# Shaping a nanobody interface on tRNA (adenine(22)-N(1))-methyltransferase

A loop phenylalanine, set between a glutamate and an arginine, is the most distinctive residue of this site on tRNA (adenine(22)-N(1))-methyltransferase. Nearby, helices present a mix of charged and hydrophobic side chains.

Target sequence: MKLSERLQKIASLVTSNSTIADIGTDHGYIPIYLLRNNIINFAIAADINKGPLENAKKEVKANALQDKVDLRLGSGLKVIKKGEVEEVIIAGMGGVLISDIIRDSIEVAKSLNKMILQPMQSSSNLRKYLIDNGFSILDEVLVKEEFRIYEIIVAKYTGNQEFIEDEIYYEIGKKLIENKDPLLLELIDKRINEYKRVLHKIEGLSGDEIENKKVECMNKINKFEEMKKYAS

Starting nanobody: QLQLVETGGGLVKPGGSLRLSCVVSGFTDGSYDDAWVRQAPGKELEWVSDIFENVGFIYYADSVKGRFTISTDNAKNTLYLQMSSLKPEDTAVYYCAREVWTDESDITYWGQGTQVTVSS

Backbone model:
Amino acid sequence: MKLSERLQKIASLVTSNSTIADIGTDHGYIPIYLLRNNIINFAIAADINKGPLENAKKEVKANALQDKVDLRLGSGLKVIKKGEVEEVIIAGMGGVLISDIIRDSIEVAKSLNKMILQPMQSSSNLRKYLIDNGFSILDEVLVKEEFRIYEIIVAKYTGNQEFIEDEIYYEIGKKLIENKDPLLLELIDKRINEYKRVLHKIEGLSGDEIENKKVECMNKINKFEEMKKYAS
Amino acid sequence: QLQLVETGGGLVKPGGSLRLSCVVSGFTDGSYDDAWVRQAPGKELEWVSDIFENVGFIYYADSVKGRFTISTDNAKNTLYLQMSSLKPEDTAVYYCAREVWTDESDITYWGQGTQVTVSS
């Protein structure tokens, strides 16, 4: 079994010998990979839907790991008791949904040594939620598959709220800049191009909301162009 | 393979309301925004609304401003169009569309459409 680049990068962030839960598991690929390579000894794999969980059950059985994986049907972190695991993986979901999962089981989330989060979109909403609620972003990494760059955020509850001097750091995480992630400049260019496409779509439109959006987009583009200078 | 399926169309009286849904299945490889596009009988396509969540952008055509609301539910990978104060002029086939772009391509994926008929 071979993990995709995205799943391999997520798996690489798991602490050796930790107890983990994979939330929203699809086929159980990450837990199985970690167990087969003796990186961990036990995992919880959970999904709100029976289909994905049945797929995970089949893969676990095919790998003779039934004694090392606990399959749970349920919503988010609600299937996890406080202190039951050291780390969780929440991947392949939107950033707002990931935030809701954390909020809905905040006492479980606060008890974790590490959360490995991979939003499919709305990563800025996720960063803002984490920082506003006393979670520290410990690390960030980018991984590319085809034309898509995925963002992986590692967070832990610390009770301290990081000061964010500009909202652009919710859109491009500071850890990516500090680490000089090799995909960082490409991600910044992607953000610039997204704002440029909005300017193109509203070109020729008028009204107060339209003018405000034009100013916002131009300001964001200027800030991201400046970011490229100190991120390189 | 990316697929879009619209539901929620039907016959409604003037002044009534409908909510259209568009379920998106498959993987989207690239930046995208989502749109509702309609075609009235014998007319050209009209971009009704557009949403680009990554940058907080929402657009409405003047013909529907204040009456229609575009939204998404990312947990269900679903795009919505809430239509209220419907008029006979809103009669059309409504398509959802996902506009996907990279540095080298700009491709629109379309649903099959759902009929909305506003008539007494």

All structures and outcomes here come from comparing computed models, and none is measured. Numbering is sequential along each chain, not by an antibody scheme. Replacements are always in the nanobody, and each design is compared with the baseline, meaning the best design so far.

## CDR1 and CDR3

With Gly30Asn/Asp103Lys, predicted affinity is maintained. In CDR1, Gly30 only grazes target Arg148, and Asn30 only grazes target Phe147. Position 103 in CDR3 finds no lasting partner with either charge, which may explain the indifference. The starting sequence remains the baseline.

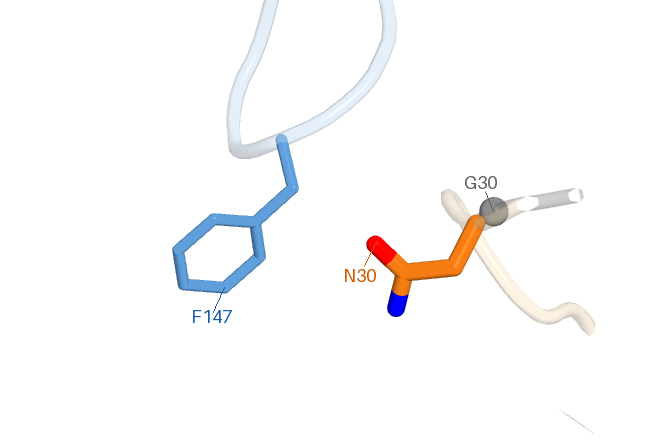
Gly30Asn beside target Phe147, with the old side chain in gray, the new one in orange and the target in blue. Here and below, any dashes link polar atoms that lie close in one sampled model; a bond that most other predictions lack is treated as absent in the text.

For Asp33Met/Glu104Val, modelled binding improves. Asp33 in CDR1 forms a salt bridge with target Lys201, whereas Met33 packs against that lysine. In CDR3, Val104 rests on target Phe147, where Glu104 has no consistent contact.

Binder Asp50 and Glu99 already pair with the lysine, so covering its hydrocarbon stem may be worth more than adding a third acid. This comparison cannot divide the credit, and both replacements enter the baseline.

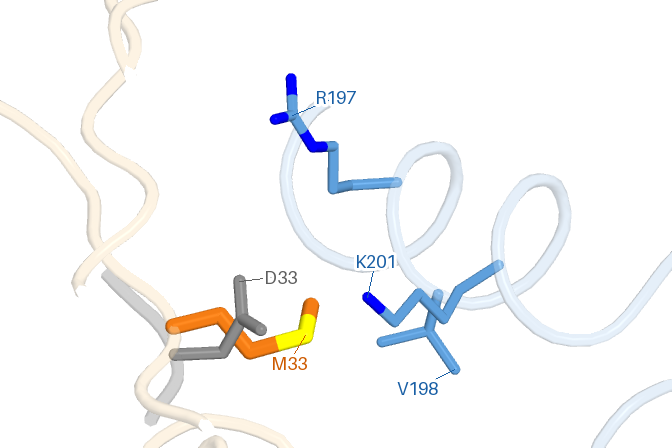
Asp33Met with target Arg197, Val198 and Lys201.

Asp29Ser/Val104Glu weakens predicted binding. Despite lying near the like charge of target Glu146, Asp29 in CDR1 nestles against that loop and hydrogen-bonds to the backbone of target Phe147 and Arg148. Ser29 merely brushes the arginine. Glu104 still contacts the phenylalanine, so losing the backbone bonds seems the likelier cause. Neither replacement is kept.

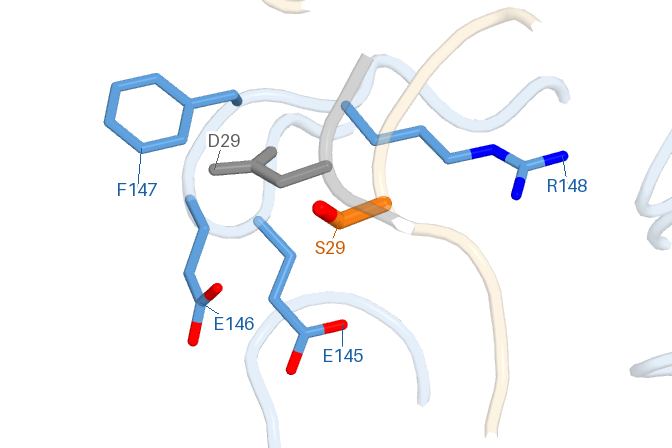
Asp29Ser with target Glu145, Glu146, Phe147 and Arg148.

Thr102Asn is predicted to be affinity-enhancing. Both side chains lie against target Phe147, and the neighbouring binder Asp103 now joins them there, while binder Asp29 loses its hydrogen bond to the target Arg148 backbone. Removing threonine's beta branch may let CDR3 settle better around the ring. Asn102 joins the baseline.

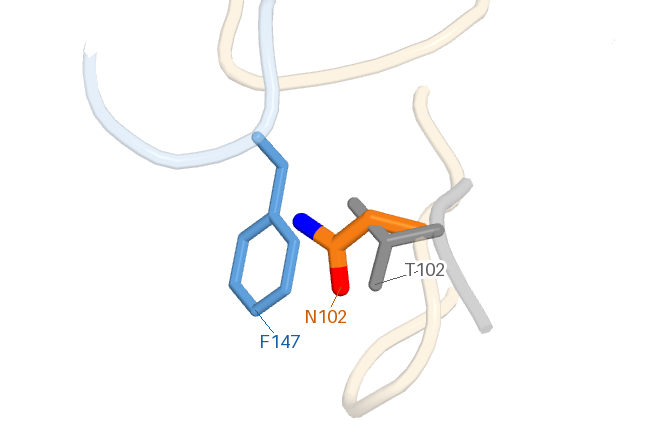
Thr102Asn beside target Phe147.

After Glu99Trp/Trp101Glu, computed affinity decreases sharply. In the baseline CDR3, Glu99 forms salt bridges with target Arg197 and Lys201, and Trp101 lies across target Glu194 and Arg197.

After the swap, Trp99 contacts the arginine and Glu101 pairs with it, but the bridge to the lysine is gone and the new acid sits near target Glu194. The composition is identical, so the placement of ring and charge appears to be what matters. The swap is dropped.

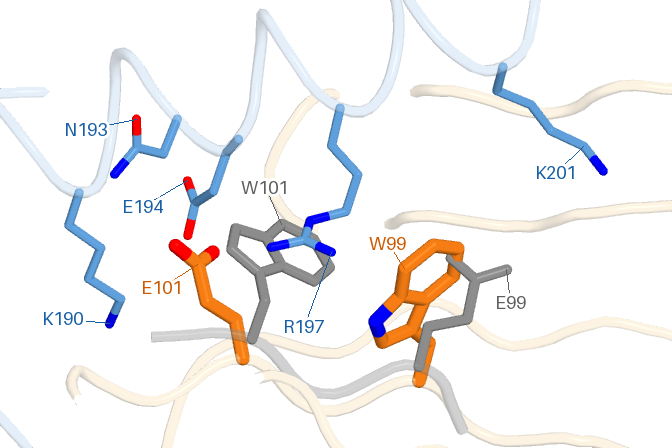
Glu99Trp/Trp101Glu with target Lys190, Asn193, Glu194, Arg197 and Lys201.

With Ser105Thr, modelled binding holds. Neither residue at this CDR3 position keeps in contact with the target, so the added methyl group presumably has nothing to engage. The baseline retains Ser105.

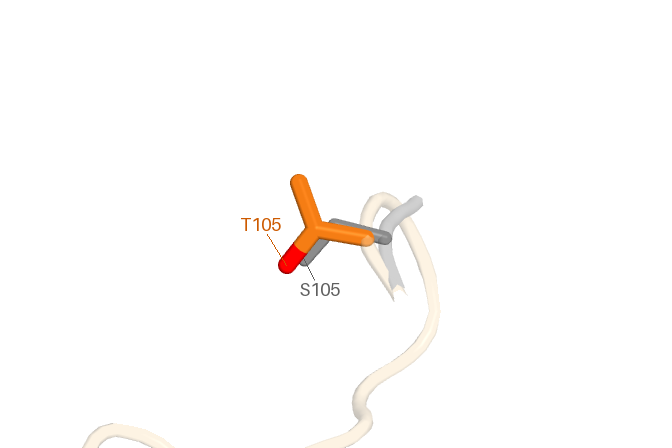
Ser105Thr, with no target residue near enough to draw.

Asp29Phe/Met33Glu greatly weakens predicted binding. The Phe29 side chain cannot make aspartate's hydrogen bond to the target Phe147 backbone, and it finds no stable contact of its own. Glu33 keeps methionine's packing against target Lys201 and adds a salt bridge, yet the pair still fares badly.

The lost loop contact is a plausible cause, although crowding acids around the lysine could contribute. The baseline is unchanged.

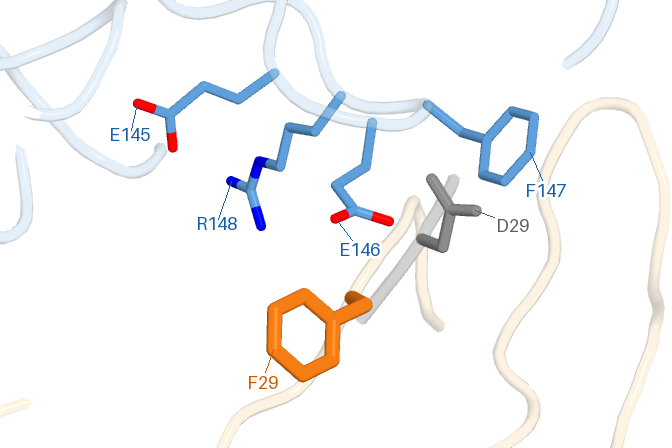
Asp29Phe with target Glu145, Glu146, Phe147 and Arg148.

## CDR2 and the flanks of the site

Asn54Asp/Gly56Asn comes out as affinity-enhancing in the models. Asp54 keeps asparagine's hydrogen bond to the target Sers122 backbone and adds packing against target Gln121, although its charge lies near target Glu194. Position 56 bonds to target Lys213 through its own backbone both before and after.

The added packing may outweigh the repulsion, but neither CDR2 replacement is tested alone. Both are carried forward.

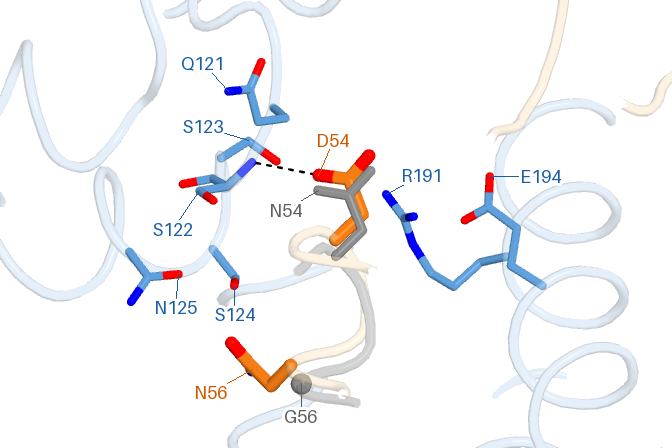
Asn54Asp/Gly56Asn with target residues including Gln121, Ser122, Arg191 and Glu194.

Following Tyr59Asn/Asn102Gly, expected affinity falls steeply. Tyr59 in CDR2 covers target Leu205 and Ile210, which the smaller, polar Asn59 hardly reaches. In CDR3, Gly102 gives up the contact with target Phe147 and only skims target Arg197.

CDR1 suffers too, as binder Phe27 and Asp29 lose contacts with the target loop. Trimming side chains in two places probably costs packing, though their shares are unknown. Neither replacement is kept.

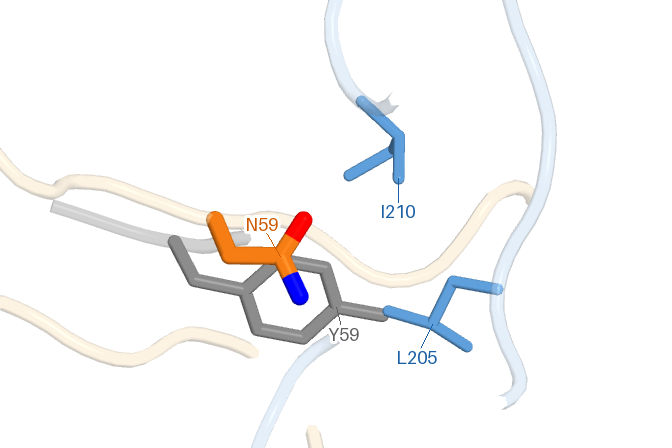
Tyr59Asn with target Leu205 and Ile210.

## The phenylalanine loop and the hydrophobic patch

For Asp29Ser/Gly30Asp, modelled binding worsens greatly. Asp30 does more than glycine, leaning on target Arg148 and forming a salt bridge with target Lys190. Ser29, however, again lacks the hydrogen bond to the target Phe147 backbone.

An acid one position along apparently cannot stand in for Asp29. Every design that removes it does worse, though always alongside a second replacement. The baseline stays as it is.

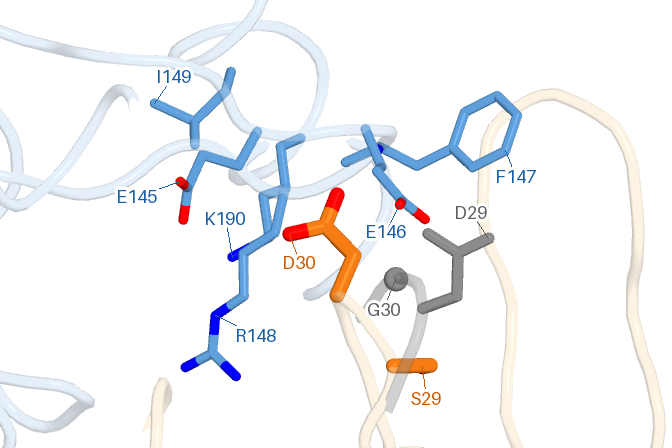
Asp29Ser/Gly30Asp with target residues including Glu146, Phe147, Arg148 and Lys190.

Val104Glu alone has no appreciable effect on predicted binding. Glutamate contacts target Phe147 as valine does, presumably through its methylene groups, while binder Asp103 loses touch with the ring.

Although the background differs, this suggests that Met33 drives the earlier Asp33Met/Glu104Val gain, and Ser29 the Asp29Ser/Val104Glu loss. Val104 stays.

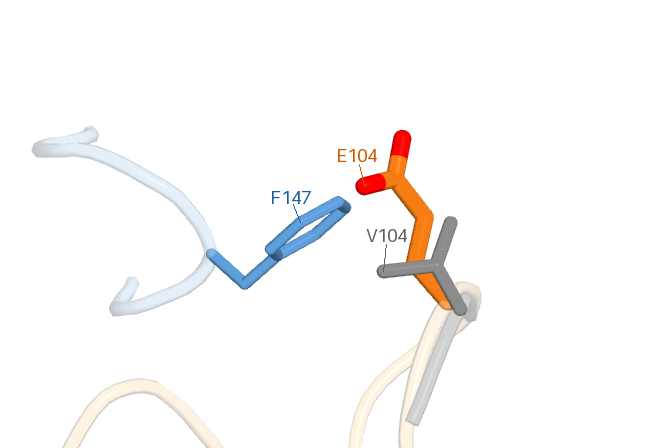
Val104Glu beside target Phe147.

Tyr59Ile is computed to be affinity-preserving. Ile59 keeps the contact with target Leu205 but not with target Ile210. Elsewhere in CDR2, Phe52 trades target Glu194 for target Arg197 and Lys201, and the backbone bonds to target Lys213 disappear.

A hydrophobic side chain without a ring thus seems sufficient at position 59. The baseline keeps tyrosine.

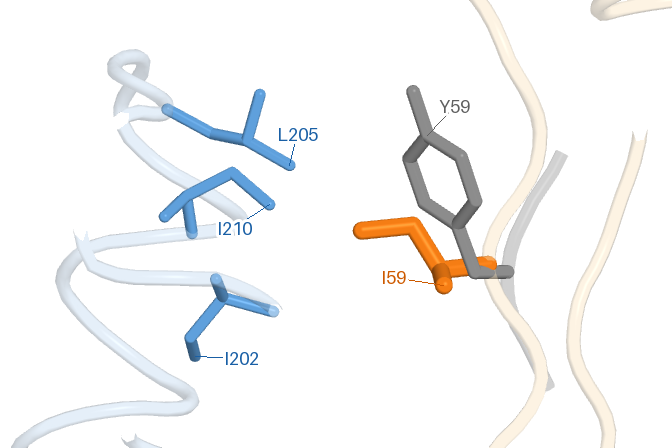
Tyr59Ile with target Ile202, Leu205 and Ile210.

With Val104Met, predicted affinity stays level. Methionine takes over valine's contact with target Phe147, and binder Asp103 again loses its own. Branched, long and acidic side chains all perform similarly, so position 104 looks permissive. Valine is retained.

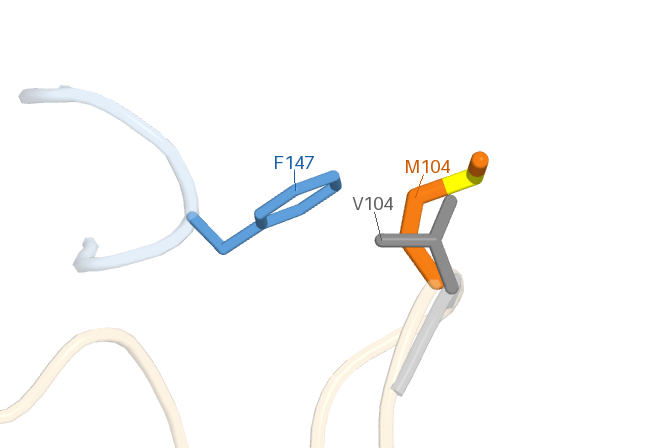
Val104Met beside target Phe147.

## CDR3 and the charged helix

In the case of Trp101Tyr/Asp103Leu, computed binding becomes much worse. Trp101 spans target Glu194 and Arg197, but Tyr101 contacts only the arginine, and binder Glu99 loses its salt bridge to that residue. Leu103 touches target Phe147, as Asp103 does.

The smaller ring is the likelier culprit, although an effect of the leucine cannot be excluded. Neither enters the baseline.

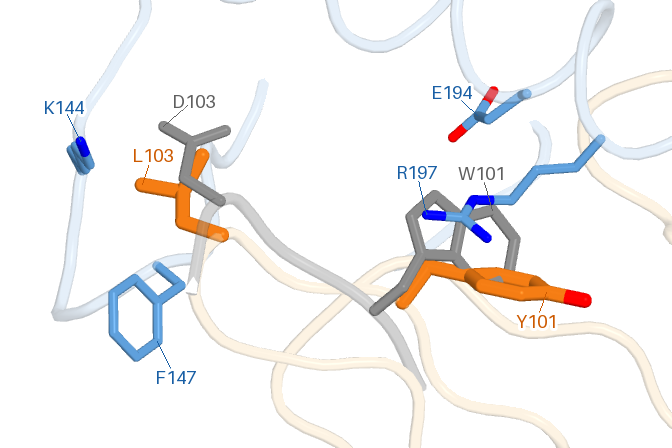
Trp101Tyr/Asp103Leu with target Lys144, Phe147, Glu194 and Arg197.

Glu53Tyr/Trp101Gln severely weakens modelled binding. Tyr53 in CDR2 settles against target Gln121, which Glu53 scarcely reaches. Gln101 contacts target Lys190 instead of target Glu194 and Arg197, and binder Phe27 loses its packing on the target loop.

Together with the other paired replacements at position 101, this suggests that the broad indole is hard to replace on this helix. The baseline stands.

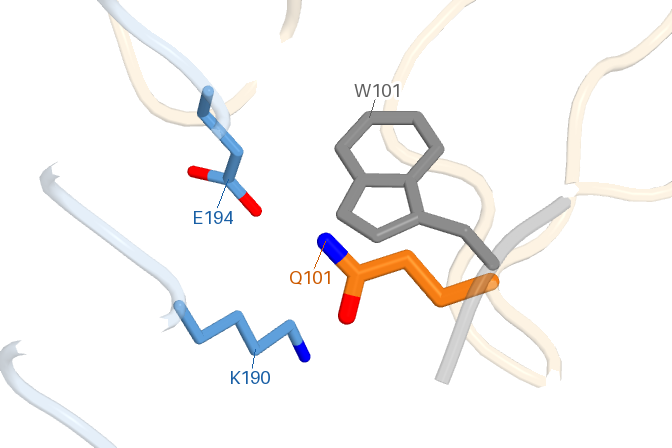
Trp101Gln with target Lys190 and Glu194, the old binder overlaid on the new pose.

## The whole interface

The best design carries Asp33Met/Asn54Asp/Gly56Asn/Thr102Asn/Glu104Val. It is predicted to bind far better than the starting nanobody, and its interface is modelled with confidence.

Final sequence: QLQLVETGGGLVKPGGSLRLSCVVSGFTDGSYMDAWVRQAPGKELEWVSDIFEDVNFIYYADSVKGRFTISTDNAKNTLYLQMSSLKPEDTAVYYCAREVWNDVSDITYWGQGTQVTVSS

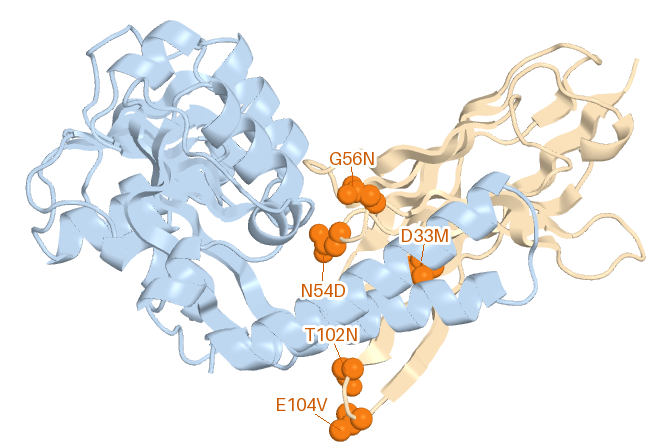
The final complex, with the target in pale blue, the binder in pale orange and side chains that differ from the start as orange spheres.

At the target's Phe147 loop, the predictions favor binder Asp29 as a backbone hydrogen-bond acceptor and Asn102 against the ring. On the helix bearing target Glu194, Arg197 and Lys201, they favor the binder's large Trp101, an acid at position 99 to pair with both basic residues, and nonpolar Met33 along the lysine. In CDR2, they favor Asp54 and Asn56 together, with tyrosine or isoleucine at position 59 against target Leu205. Binder positions 104 and 105 tolerate the alternatives tried.

The models argue against removing Asp29, shrinking or relocating Trp101, and trimming binder positions 59 and 102 together, though these warnings all rest on paired replacements. Keep the existing packing and backbone bonds in view when adding charges, since several designs gain a salt bridge and are still predicted to bind far worse.